Designing a minibinder for a Leucobacter pentapeptide repeat protein

The target is a pentapeptide repeat-containing protein from Leucobacter sp. OH1287, possibly a single domain of it.

Target sequence: MSMEKLTRSQVKYMVARARSEKRLVLFQDVDLSGVNLENLDLRKVTFRRVKLYDTVFNRSDLRNATFMDCDLTRANFSFVDARNIHIRWCVFDPERWRVSDTCRLGSCER

Starting binder: MILILRAPEKYREKAIELLMKTLAENLKGKPLPSLSIQQSGNTYTLIVEMEPEVIEALAKEFKKFAEKYGAEVEVIKQ

The two are predicted to dock like this:
Amino acid sequence: MSMEKLTRSQVKYMVARARSEKRLVLFQDVDLSGVNLENLDLRKVTFRRVKLYDTVFNRSDLRNATFMDCDLTRANFSFVDARNIHIRWCVFDPERWRVSDTCRLGSCER
Amino acid sequence: MILILRAPEKYREKAIELLMKTLAENLKGKPLPSLSIQQSGNTYTLIVEMEPEVIEALAKEFKKFAEKYGAEVEVIKQ
């Protein structure tokens, strides 16, 4: 059985809906591969058994987010706010995680 | 095995950069058992659970980091 594929717009809607209802923002057993999730407020979102292959999180707020049993191969985490992030049993590319955008401007060399 | 780094928050970016560089050299496509990044006040805490040889590589690099920036490194065997 193939996982349900979600789009950026569906993700934004589901996040907003869950927050308005004061529910846990949970994505479970869905396919978000290749989806652009840049510049989003994804605080306290939980991804459980989600395909996140080649997904782009660049510049998103991932404070207090949790990733469990996810495929994060080729996912991009550049310039995310990762405070209080929890990552368990995930495969990911550490080289795609850059902390500061100012590295492109030369100031991150310190 | 578990490595815990406690550092001043102002060195957060440097600590994460060192973590990711070291993981890139040692993870070799294996799943990451656990990574937690915590912040409380002005203290930044990285908690990593990995295979012993990866934790030893991290500890080597973070010991240098700790000496340079005044951080604390703890390694816990399970």

All structures here are computed, and every verdict on binding rests on a predicted score for the interface, with nothing measured.

Problem: The binder's L32, in its second strand, makes backbone hydrogen bonds with target W89 and C90 and rests against F92. Its neighbor L35 pairs backbones with target I87 and packs against that side chain. What do L32→M and L35→I do together?

Solution: The variant is far inferior by the score, so the starting design remains the current lead. The binder has no reliable predicted placement. Both substitutions stay hydrophobic, which suggests that shape matters here, but neither can be blamed alone.

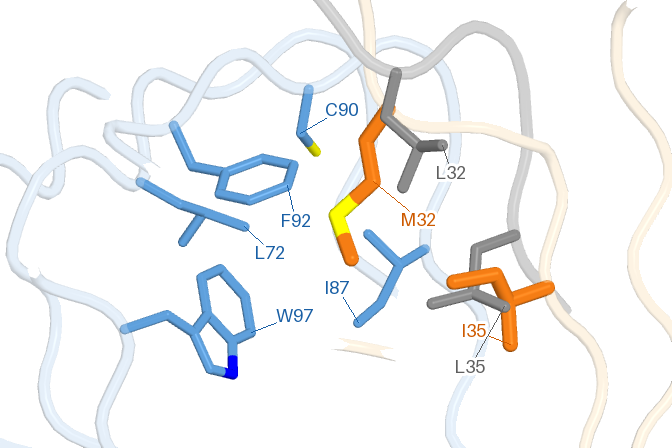
L32→M and L35→I beside target I87, C90 and F92, with old side chains in gray, new ones in orange and target residues in blue. These views use one predicted model apiece and draw its polar contacts as dashes; the text goes by what most predictions agree on, which may be fewer bonds.

Problem: Further along the strand, the binder's I37 forms backbone hydrogen bonds with target N84 and I85 and packs against I85. How does I37→V fare?

Solution: By the score it is far inferior, and it is dropped. No dependable binding arrangement emerges. Valine suits a strand well but is one carbon smaller, so isoleucine's extra reach is probably needed against the target.

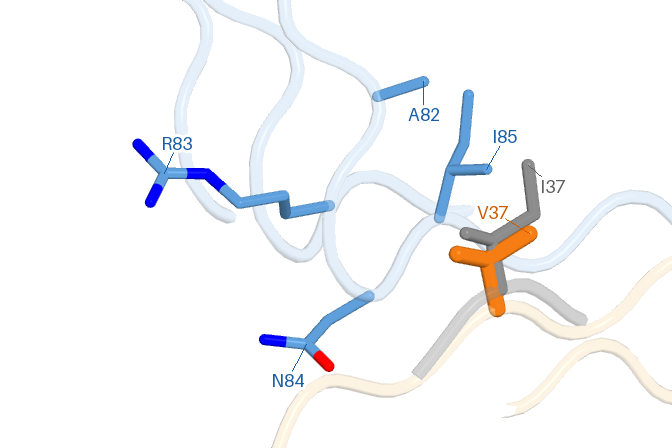
I37→V, overlaid on the earlier design's pose, near target R83, N84 and I85.

Problem: The binder's L35 meets target I87 through both backbone and side chain. What follows from L35→Y?

Solution: This variant is far inferior by the score and is set aside. Its position on the target is uncertain. A rigid ring with a polar hydroxyl may fit poorly where leucine lay against an aliphatic surface.

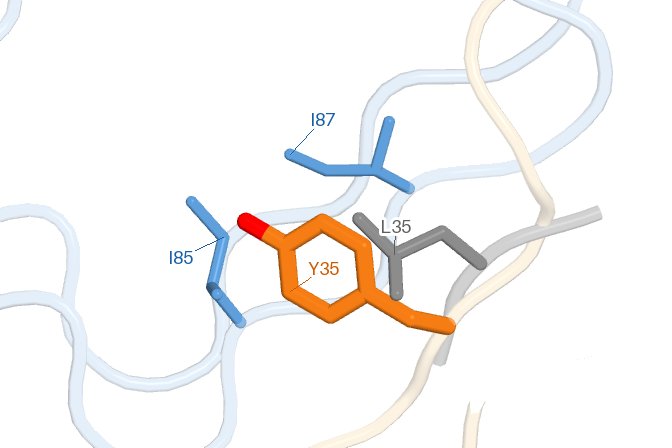
L35→Y with target I85 and I87.

Problem: In the binder's first helix, I16 leans on target V99. What is the effect of the smaller, more polar residue in I16→T?

Solution: The score is about unchanged, and the current lead stays. Threonine still touches V99, perhaps because its branched shape and methyl group supply enough of what isoleucine offered.

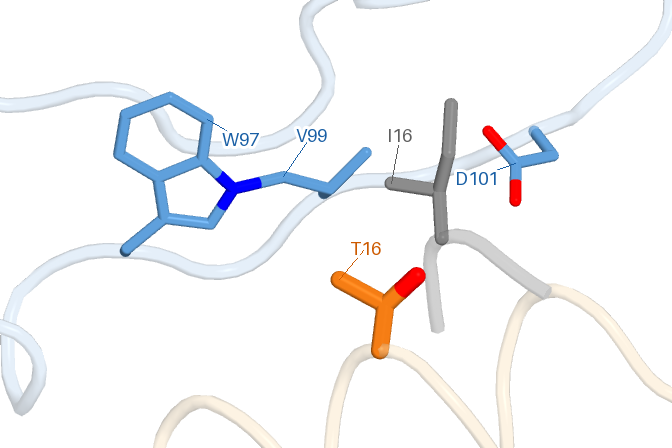
I16→T near target W97, V99 and D101.

Problem: The binder's L32 bonds to the backbone of target W89 and C90 and touches F92, while its P33 has a backbone hydrogen bond and packing with W89. How does the pair L32→I and P33→F compare?

Solution: The variant is superior by the score and becomes the current lead, carrying both substitutions forward. The new residues keep the same partners. Isoleucine and phenylalanine both favor strands, and replacing proline frees the backbone from its ring, so the pairing may become more regular. The gain cannot be assigned to either alone.

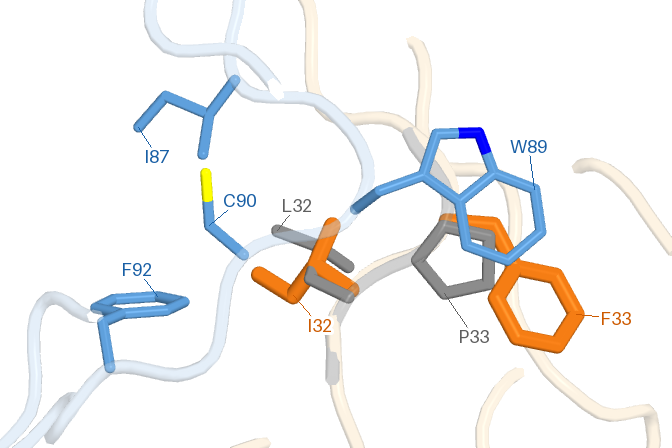
L32→I and P33→F alongside target W89, C90 and F92.

Problem: In the current lead, the binder's S36 only grazes target I85 and H86. What does a negative charge do here, with S36→D?

Solution: The two designs are about level by the score, and serine stays. Aspartate hydrogen bonds to H86 and packs against it. The cost of taking water away from a charged group may offset that contact.

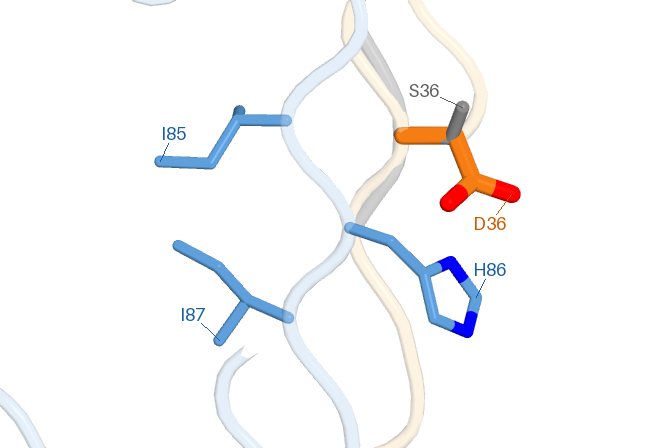
S36→D with target I85, H86 and I87.

Problem: The binder's I37 pairs with the backbone of target N84 and I85, and now packs against both I85 and W97. What happens with I37→N?

Solution: The result is far inferior by the score, and the substitution is discarded. The prediction settles on no trustworthy pose. Asparagine is near isoleucine in size, but its polar amide is probably a poor partner for those hydrophobic side chains.

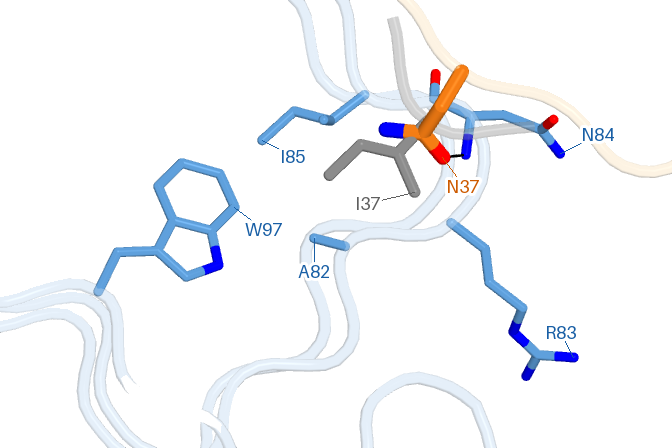
I37→N near target N84, I85 and W97.

Problem: Arginine offers a long aliphatic stem with a charged tip. How does I37→R do at the same binder position, against target I85 and W97?

Solution: It is far inferior by the score, again without a credible pose, so isoleucine stays. The charge may be hard to bury, and target R83 is nearby. Taken with valine and asparagine, this suggests a site that needs both hydrophobicity and a particular size.

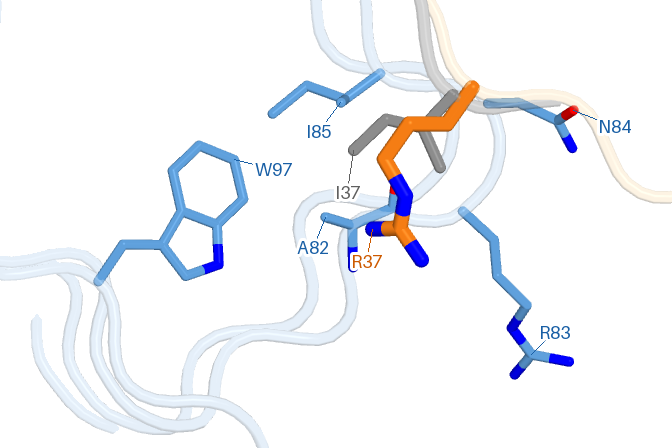
I37→R, overlaid on the earlier design's pose, near target R83, I85 and W97.

Problem: The binder's S34, midway along the pairing strand, makes only slight contact with target I87 and R88. What comes of removing its side chain with S34→G?

Solution: By the score the variant is far superior, and it takes over as the current lead. Glycine hardly touches those residues either, but the binder's loop residue L27 gains packing against target F92. Glycine allows backbone angles that serine resists, which may let the strand and the preceding loop settle more closely onto the target.

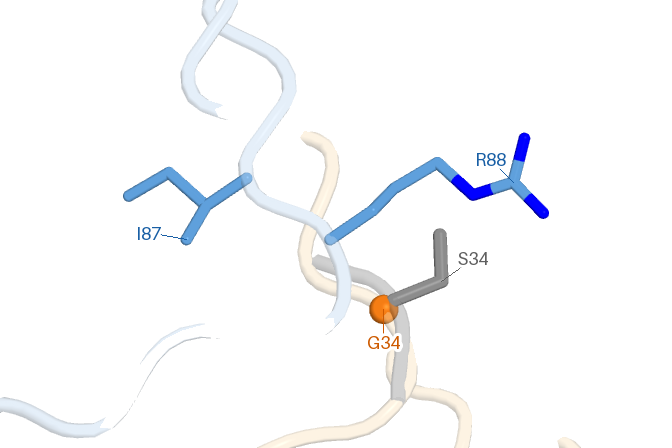
S34→G opposite target I87 and R88.

Problem: Just before the strand, the binder's loop residue P31 sits against target C90 and V91. How does P31→I turn out?

Solution: It is far inferior by the score and is not kept. The binder's placement becomes unreliable. Isoleucine is amply hydrophobic, so the likelier loss is proline's ring, which may hold the loop in shape as it enters the strand.

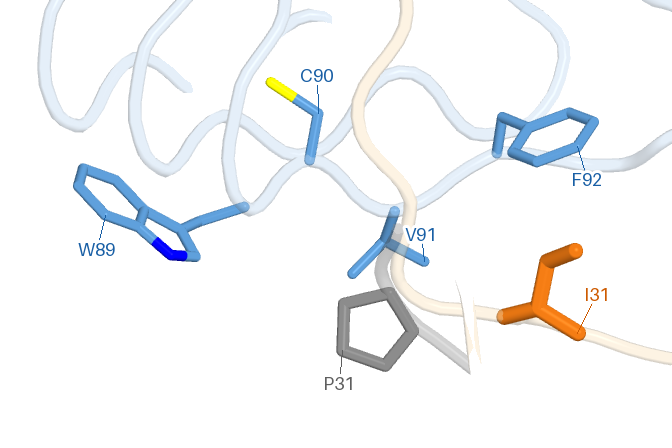
P31→I near target W89, C90, V91 and F92.

Problem: The binder's Q38 lightly brushes target N84 and H86. What difference does Q38→E make?

Solution: The score hardly moves, and the current lead stands. Glutamate is just as loosely engaged. Elsewhere, the binder's E49 gains a salt bridge with target R88, but such pairs often add little when exposed to water, which may be the case here.

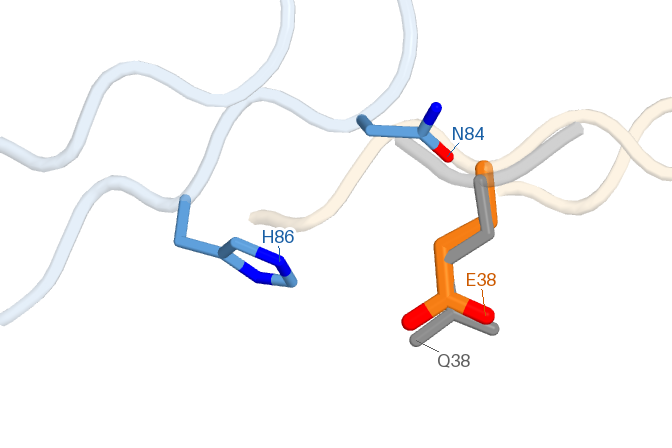
Q38→E beside target N84 and H86.

Problem: P8, in the binder's first strand, has no lasting contact with the target. What does P8→K bring?

Solution: The variant is comparable by the score and is not adopted. Lysine makes no steady contact either, and the fold apparently does not depend on this proline.

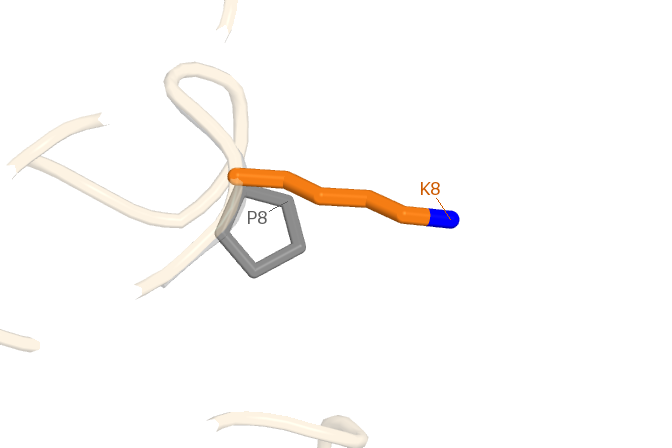
P8→K, with no target residue close enough to be drawn.

Problem: The binder's helix residue E13 touches target V99, and its F33 has a backbone hydrogen bond and packing with W89. What is the joint effect of E13→S and F33→L?

Solution: The score is much the same, so neither is carried forward. Serine still reaches V99, and leucine keeps both interactions with W89. Unless the two effects cancel, position 13 needs no charge and position 33 needs no aromatic ring.

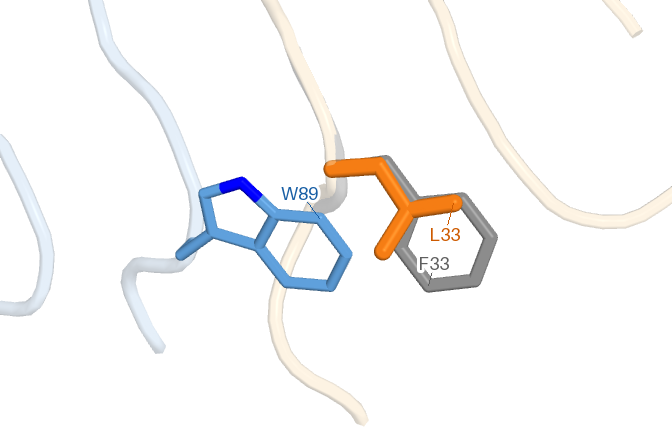
F33→L next to target W89.

Problem: One helical turn from E13, the binder's E17 also lies against target V99. How does the charge reversal E17→R fare?

Solution: It roughly ties by the score, leaving the current lead in place. Arginine maintains the V99 contact. Valine probably meets the carbon stem of either residue, making the charge at the tip unimportant.

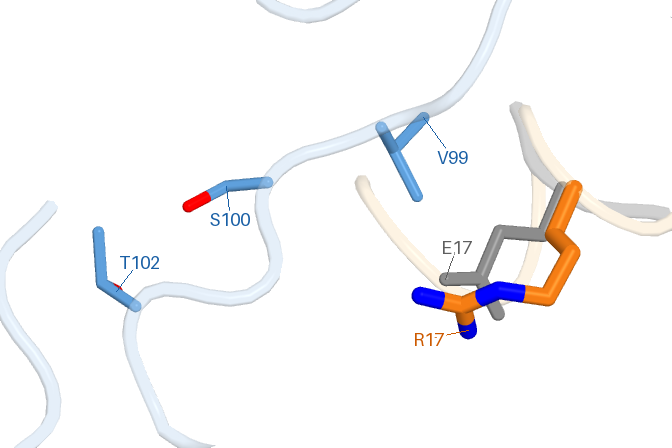
E17→R near target V99, S100 and T102.

Problem: The binder's F33 bonds to the backbone of target W89 and lies against it. What does the added hydroxyl of F33→Y do?

Solution: The variant is inferior by the score, and phenylalanine stays. Tyrosine preserves both W89 interactions, but the binder's L27 loses its packing against target F92. The hydroxyl may nudge the strand and loop out of position, although the local contacts do not show how.

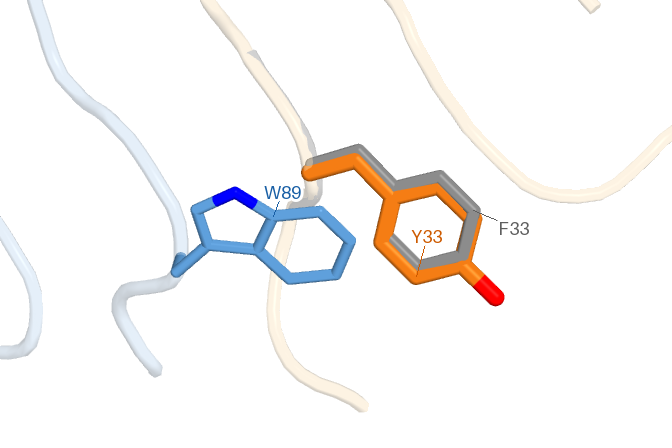
F33→Y next to target W89.

Problem: Y44, in the binder's third strand, has no persistent contact with the target. What results from Y44→V?

Solution: Valine is superior by the score, and this variant becomes the current lead. It makes no steady target contact either, so the contacts do not explain the gain. Valine's preference for strands might help the binder's own sheet.

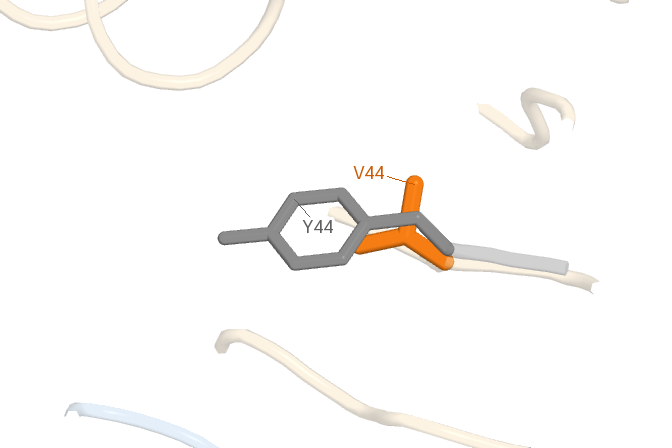
Y44→V, with no target residue within drawing range.

Problem: The binder's L35 still pairs with and packs against target I87, but now follows I32, F33 and G34. How does L35→Y behave in this setting?

Solution: It is far inferior by the score, with no convincing pose, and leucine stays. Getting the same result in two backgrounds suggests that tyrosine fits this site poorly, even with a flexible glycine next door.

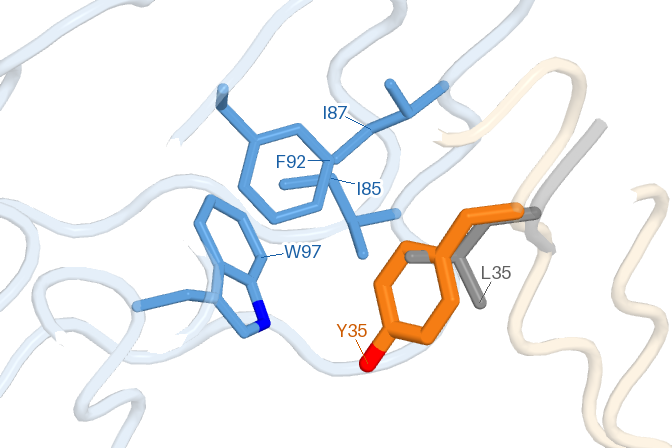
L35→Y among target I85, I87, F92 and W97.

The best design overall carries L32→I, P33→F, S34→G and Y44→V. It is far superior to the starting design by the score, and its interface is predicted with confidence.

Final binder: MILILRAPEKYREKAIELLMKTLAENLKGKPIFGLSIQQSGNTVTLIVEMEPEVIEALAKEFKKFAEKYGAEVEVIKQ

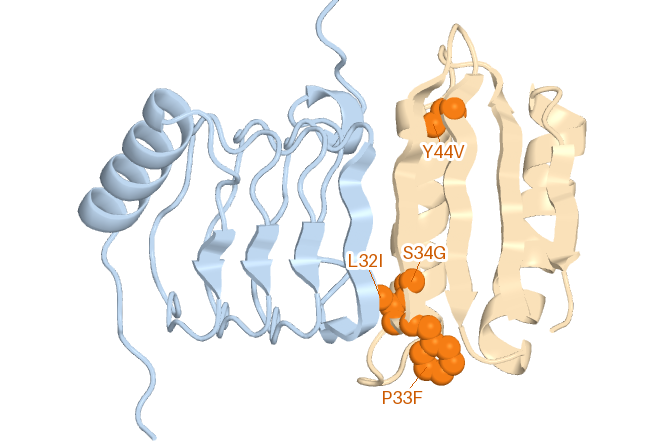
The whole final complex, with the target in pale blue, the binder in pale orange and side chains that differ from the start as orange spheres.

For this target, the predictions favor a binder strand that pairs with the exposed backbone from N84 to C90, through binder positions 32, 33, 35 and 37. Aliphatic side chains carry the packing: I32 against target F92, L35 against I87, and I37 against I85 and W97. They also favor proline at 31, nonpolar phenylalanine or probably leucine at 33, glycine at 34, and valine over tyrosine at 44, away from the interface.

In the model, the binder's M20, L23 and L27 together cover the hydrophobic patch of target F92, P94 and W97, and its Q39 packs against R83 and hydrogen bonds with N84, though none of these four was varied. The helix positions facing target V99, namely 13, 16 and 17, tolerate the substitutions tried, and a negative charge at 36 or 38 brings no predicted benefit. The changes to avoid are a smaller, polar or charged residue at 37, tyrosine at 33 or 35, isoleucine at 31, and the combination of methionine at 32 with isoleucine at 35.